Researcher: How does a small protein grip a helical surface where greasy side chains lie among charged ones? The target is a RES domain-containing protein from Moraxella, and the binder is an 80-residue minibinder.

Target sequence: MKGIHATIAYHAKNINKNGFIVPQENSGKAGRGLYFWNYESNRKNALELSKQWWDFALNKANLYDKNQDCSLVQYDCEIHIPEQELLDFVGDIALYEAFLDAYPIGLYDEATYGAKLDDFINVLERISDQQFSVCRMNLSVPNLRKVPFANAFPAFIIKKPIDIFIKECLNS

Starting binder: MRRRFYFGPFDSEEEFIRYLERLLREVRRSTSPEDRAELIRAFIKAAIEFARDPYPTFSEPNRKKALSLFREMFPELFYR

A model of the two together, with the target as the first chain:
Amino acid sequence: MKGIHATIAYHAKNINKNGFIVPQENSGKAGRGLYFWNYESNRKNALELSKQWWDFALNKANLYDKNQDCSLVQYDCEIHIPEQELLDFVGDIALYEAFLDAYPIGLYDEATYGAKLDDFINVLERISDQQFSVCRMNLSVPNLRKVPFANAFPAFIIKKPIDIFIKECLNS
Amino acid sequence: MRRRFYFGPFDSEEEFIRYLERLLREVRRSTSPEDRAELIRAFIKAAIEFARDPYPTFSEPNRKKALSLFREMFPELFYR
Repeated sequence: MKGIHATIAYHAKNINKNGFIVPQENSGKAGRGLYFWNYESNRKNALELSKQWWDFALNKANLYDKNQDCSLVQYDCEIHIPEQELLDFVGDIALYEAFLDAYPIGLYDEATYGAKLDDFINVLERISDQQFSVCRMNLSVPNLRKVPFANAFPAFIIKKPIDIFIKECLNS
Repeated sequence: MRRRFYFGPFDSEEEFIRYLERLLREVRRSTSPEDRAELIRAFIKAAIEFARDPYPTFSEPNRKKALSLFREMFPELFYR
């Protein structure tokens, strides 16, 4: 699977020195993990999505310390995992609908759905005696509403330590 | 559309085990994407109910049997 991770230059220093570290705490809309915009052939679209997310994180959500070097850094990465370690909510609509049946829209606070997804994954791991290292999910970028029929795009979220191959590091 | 399999309240752990045994038979019979989708939803509801009990409500033999049934169904539903 190929994907783009965007961050700030301050954090990129640690990634360049020590590699990626998988967060064990809630890190975004799909729960804990490392977030990548998934692409197959359209790298340009994934680069744009990651740039738009970085801009939102920096200028609207204030997620970065503005006293640090907040220049955009983009990592073009590739991962290879066994098929059994992938939970694909994009390619498997039955799995996605089963999640929504377990956690119906309108019954829970929207902000809790990342943690609910992590709980759902933990249940599946316990029942199957398997580990799911990657989740694939459609995610939105705030303020990116240029596509009339879609406002969410494929992402993969690395939930557990795996080998991440950095193909290219792009500094703006 | 209403689901073909629903998860209801069970009066006993034996009822829950019989439900899982029926579900496994339907999983093994299934040949269509629509059946697979319904069976995944039923499997997940049963799995969540079983897993969210902070204290076992099952005897040890029945708890082991339930886990065995879930693990028999999982590859049929998710690996194809």

Modeller: The binder's second and third helices meet a hydrophobic patch formed by the target's A94, A98, F120, V123, L124 and I127, bordered by D92, D101 and R126. All structures and binding outcomes here are computed, with no measurement to confirm them. Each variant is built on and compared with the incumbent, the best design so far.

Researcher: The binder's A37, in helix 2, only grazes target A94. Does A37L improve or worsen binding?

Modeller: Neither; it looks neutral in the prediction. Leucine rests against A94, but that apparently adds little, and A37 stays.

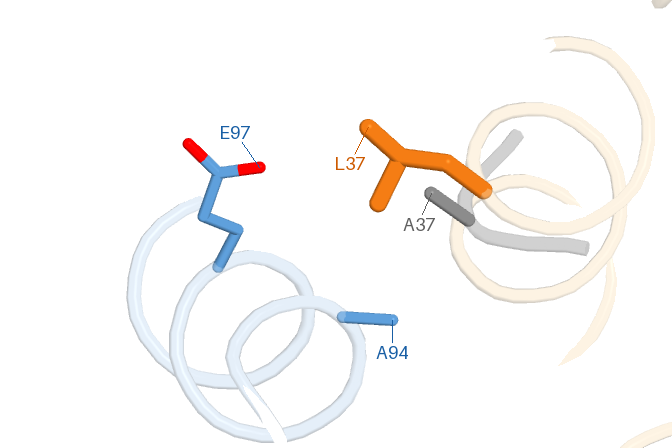
A37L beside target A94 and E97, with the old side chain gray, the new one orange and target residues blue. These views use one predicted model apiece and draw its polar contacts as dashes; the discussion ignores those that don't recur across predictions.

Researcher: Binder P54, in helix 2, has no steady target contact. P54L: keep or toss?

Modeller: Keep; predicted binding improves, making this the incumbent. Leucine makes no steady contact either, so contacts don't explain it. Removing a proline may steady the helix.

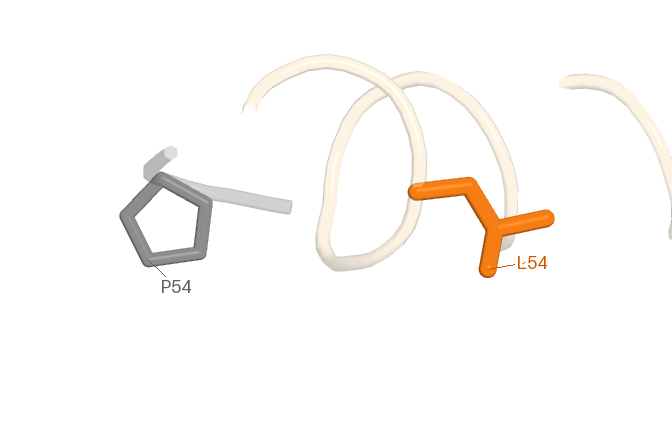
P54L, with the old binder laid onto the new pose and no target residue close enough to draw.

Researcher: Binder R41, in helix 2, forms a salt bridge with target D101. Would R41I hold on more firmly?

Modeller: No, less firmly, as modelled, so R41 stays. Isoleucine lies against target A98, and binder K45 picks up D101, but binder R71 loses a hydrogen bond to the backbone of target I127. The new contacts seem not to repay the losses.

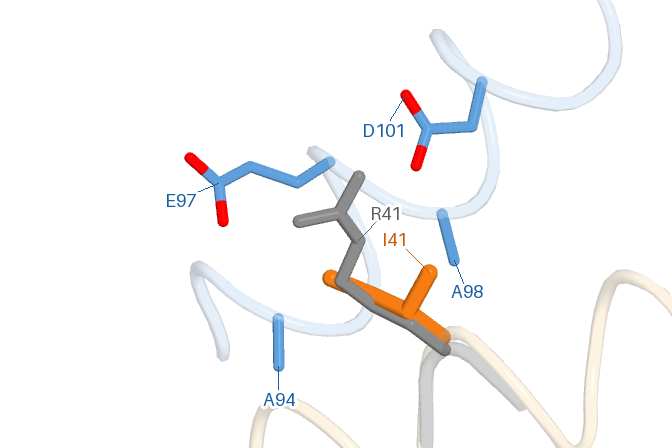
R41I with target A94, E97, A98 and D101.

Researcher: Binder L67, in helix 3, leans on target I127. Does L67E improve binding?

Modeller: No, predicted binding is worse, and it is dropped. The complex has no reliable placement, but a charge beside hydrophobic I127 is plausibly costly.

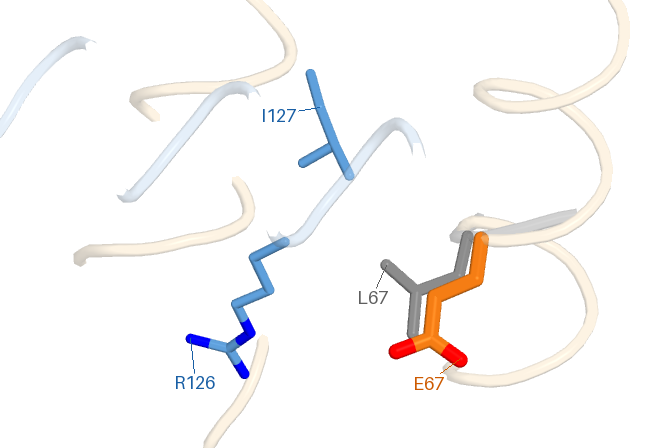
L67E with target R126 and I127.

Researcher: Back to binder R41 and its bridge to target D101. What is your estimate for R41E?

Modeller: It weakens binding greatly, by this estimate, and is discarded. The binding geometry is uncertain, though glutamate would presumably repel the aspartate that arginine attracts.

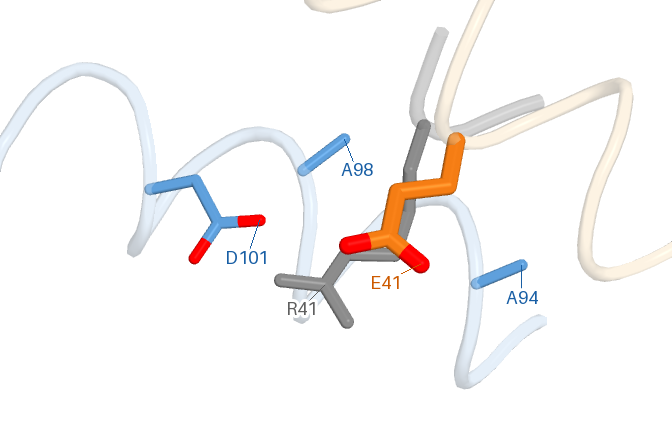
R41E with target A94, A98 and D101.

Researcher: Binder I44, in helix 2, nestles against target A98, F120 and L124. Characterise I44L.

Modeller: Unfavourable: predicted binding suffers, so I44 stays. No dependable pose emerges. Leucine is the same size but branches differently, which suggests that shape matters here.

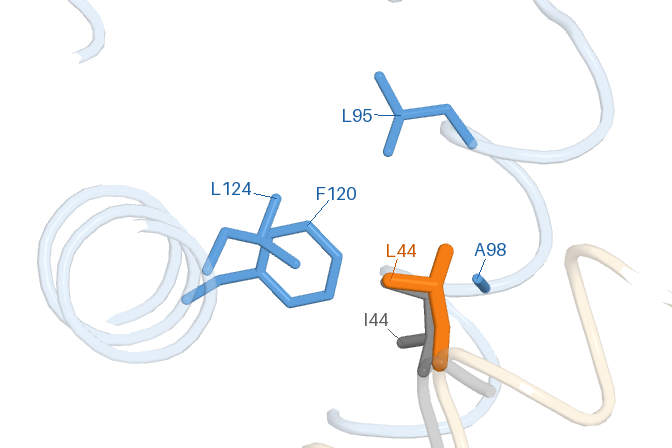
I44L with target L95, A98, F120 and L124.

Researcher: In binder helix 2, A51 touches target V123 and Y55 has no steady partner. In helix 3, F74 covers target S128, Q130 and F132. Is A51S+Y55R+F74N better or worse?

Modeller: Much worse in the prediction, with no trustworthy pose, and it is set aside. Losing the broad aromatic contact is a reasonable suspect, but no change is isolated.

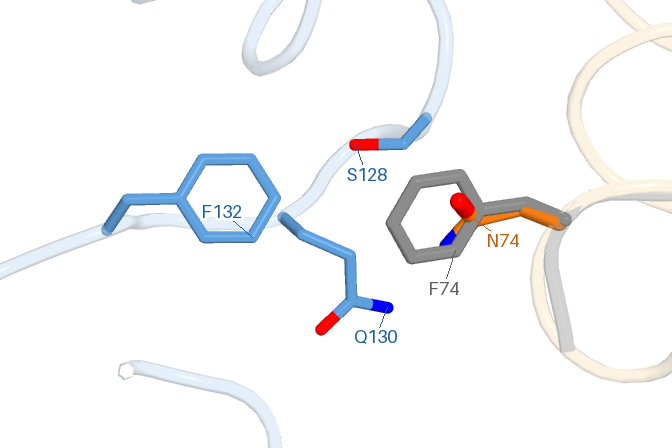
F74N with target S128, Q130 and F132, the variant laid onto the earlier design's pose.

Researcher: Binder R36, in helix 2, pairs with target D92, while F50 in that helix and L67 both touch target I127. R36L+F50Y+L67P: keep or toss?

Modeller: Toss; predicted binding falls sharply, and the placement is unresolved. The variant removes a charge partner, adds a hydroxyl near a greasy surface and puts proline in a helix. Any of these could contribute.

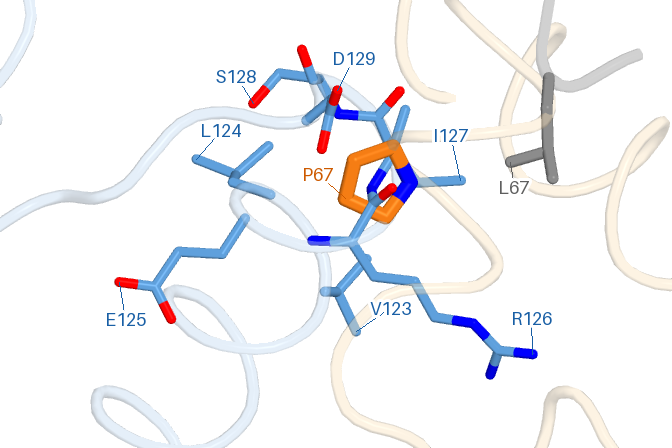
L67P with target V123 through D129, the variant laid onto the earlier design's pose.

Researcher: Binder Y55 has no lasting contact with the target. Would Y55E grip more firmly?

Modeller: Yes, more firmly, as computed, and it becomes the incumbent. Glutamate forms a salt bridge with target R126, probably putting an idle position to work at the patch's edge.

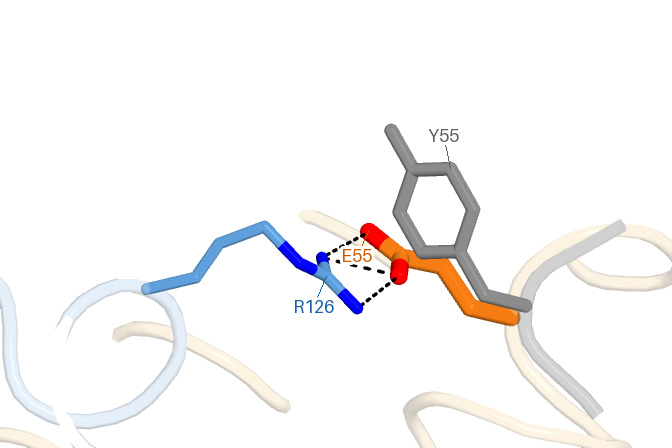
Y55E with target R126.

Researcher: Binder I40, in helix 2, rests on target A94. F50 and, from helix 3, F70 meet target I127. Does I40G+F50A+F70R improve binding?

Modeller: No, it is predicted to be far worse and is rejected. There is no credible pose to inspect. Stripping away so much hydrophobic surface probably hurts, though the blame cannot be divided.

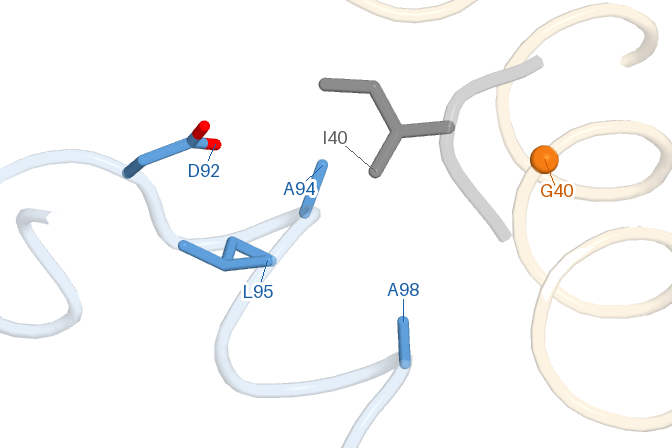
I40G with target D92, A94, L95 and A98.

Researcher: In binder helix 2, K45 has no steady contact and A47 touches target I127. R52 lies against and hydrogen-bonds to target Y103, and pairs with D119. Your estimate for K45R+A47G+R52E?

Modeller: It strengthens binding, by this estimate, and all three carry forward. R45 has no steady partner in this model, G47 just brushes target V123 and I127, and E52 skims Y103 and V123. Binder F43 gains contact with I127, while F50 and L67 lose their hold on it and I48 leaves target F120. These contacts don't account for the gain.

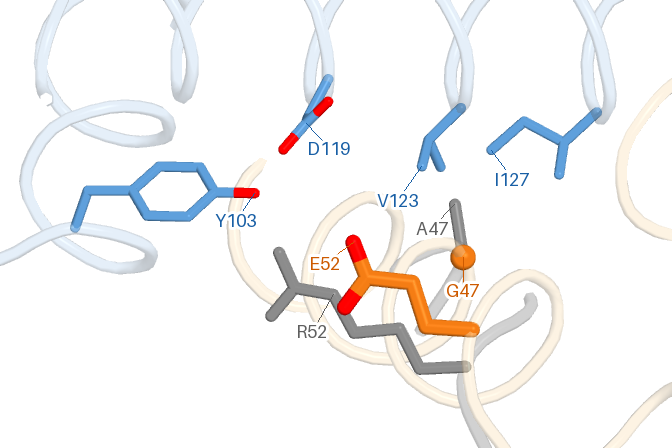
R52E and A47G with target Y103, D119, V123 and I127.

Researcher: Binder R41 now lies along target A98 while bridging to D101. Characterise R41I on this incumbent.

Modeller: Strongly unfavourable in the prediction, so R41 remains. Isoleucine touches A98 and D101, and binder I48 reaches target V123. The likely cost is that isoleucine cannot answer the aspartate's charge.

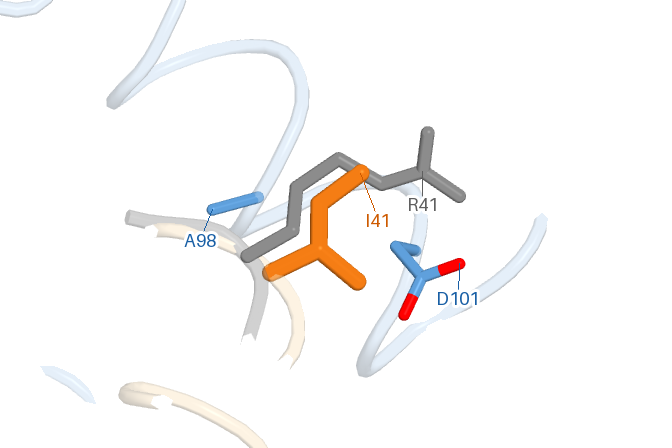
R41I with target A98 and D101.

Researcher: Binder P9 is in a loop with no steady target contact, and A51 sits on target V123. Does P9R+A51V improve or worsen binding?

Modeller: It improves predicted binding and becomes the incumbent. Valine reaches both V123 and R126 of the target, binder I48 gains V123, and R9 finds no steady partner. Fuller packing may be the reason, but neither change appears alone.

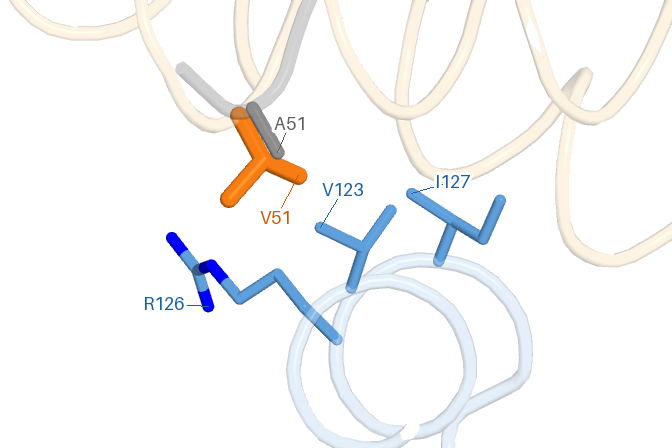
A51V with target V123, R126 and I127.

Researcher: Binder I40 contacts target A94, and R41 still meets A98 and D101. I40V+R41I: keep or toss?

Modeller: Either; predicted binding is about the same, so the incumbent stands. Valine keeps A94, and isoleucine touches A98 and D101 without a salt bridge. The cost of losing R41 thus seems to depend on its surroundings, and the contacts don't show why it disappears here.

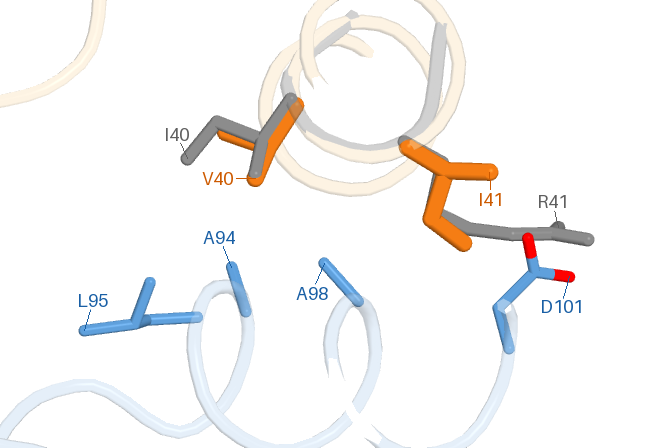
R41I and I40V with target A94, L95, A98 and D101.

Researcher: Binder F70 presses against target I127. Would F70V hold more firmly?

Modeller: No, far less firmly, as modelled, and F70 stays. Valine still touches I127. Binder I44 gains target A98, I48 gains F120, and R71 bridges to D129. Despite those additions, the smaller side chain probably fails to fill the ring's space.

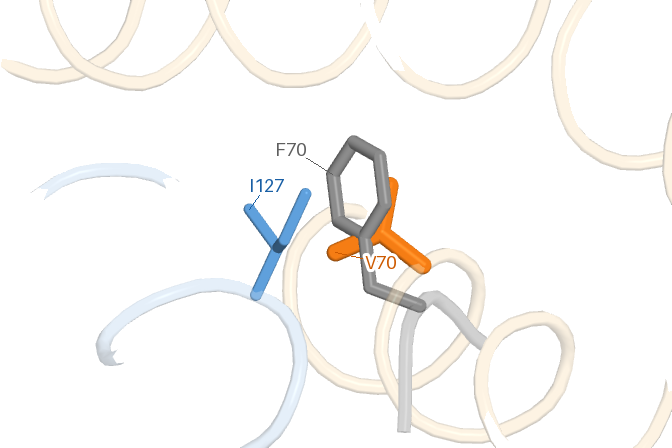
F70V with target I127.

Researcher: Binder I40 meets target A94, R41 meets A98 and D101, and R63, in helix 3, sits near the like charge of target R126. Does I40L+R41K+R63Y improve binding?

Modeller: No, predicted binding worsens, and it is dropped. Leucine spans A94 and A98, lysine touches A98 and D101 without bridging, and tyrosine grazes R126. Among other shifts, binder R36 loses its bridge to target D92, F74 leaves S128, and E52 nears the like-charged D119. Poorer charge pairing may outweigh the relief at R126.

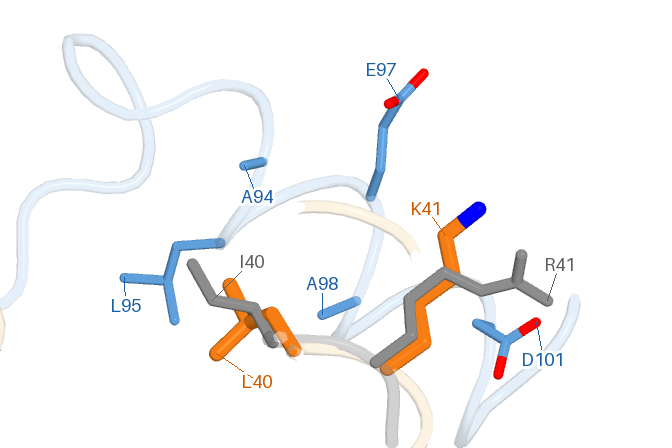
R41K and I40L with target A94, L95, E97, A98 and D101.

Researcher: Binder L67 now only brushes target R126 and I127. Your estimate for L67E here?

Modeller: It weakens binding, by this estimate, so L67 stays. Glutamate finds no steady partner. Binder R63 and R71 no longer crowd target R126, but R71 loses its hydrogen bond to that residue's backbone. Leucine may help position this part of helix 3.

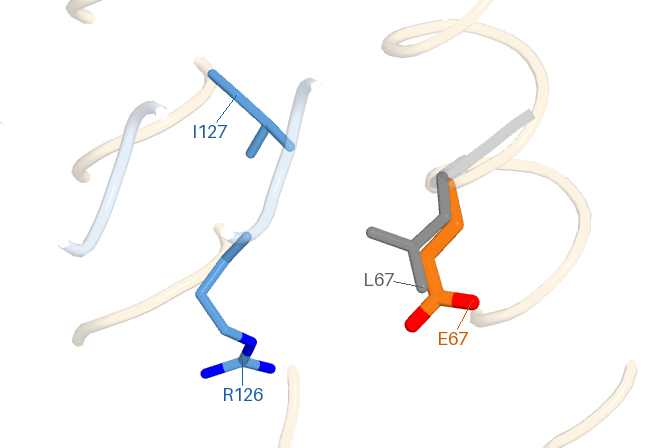
L67E with target R126 and I127.

Researcher: Binder R22, in helix 1, has no steady target contact. Characterise R22E.

Modeller: Neutral: predicted binding is essentially unaltered, and R22 stays. Glutamate also makes no contact, so the position is probably too remote to matter.

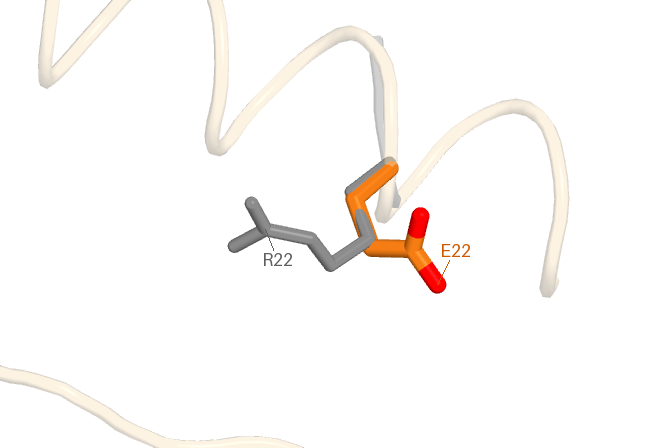
R22E, with no target residue close enough to draw.

Researcher: Which design comes out best overall?

Modeller: The one carrying P9R+K45R+A47G+A51V+R52E+P54L+Y55E. It is predicted to bind far better than the start, with a confidently modelled interface.

Final binder: MRRRFYFGRFDSEEEFIRYLERLLREVRRSTSPEDRAELIRAFIRAGIEFVEDLEPTFSEPNRKKALSLFREMFPELFYR

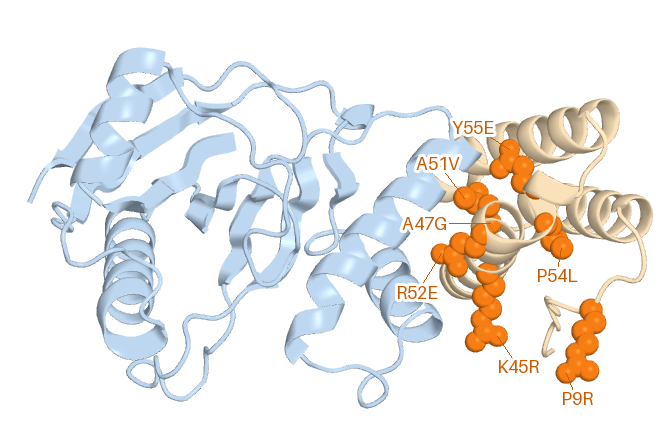
The whole final complex, with the target pale blue, the binder pale orange and side chains that differ from the start as orange spheres.

Researcher: What does this target want from a binder?

Modeller: The predictions favour a well-fitted hydrophobic centre. Binder I40 sits on target A94, I44 on F120, I48 and V51 on V123, and F43 and F70 on I127. Position 44 prefers isoleucine to leucine, and position 70 prefers the large ring to valine. Further along, binder F74 covers target S128, Q130 and F132, R71 hydrogen-bonds to the backbone of R126, and Y79 to that of Q84.

Around that centre, they favour complementary charges. In the final model, binder R36 pairs with target D92, R41 and R45 with D101, and E55 with R126. They disfavour glutamate at binder positions 41 and 67, shrinking F70, and usually isoleucine at 41. An extra contact alone is no assurance of better predicted binding.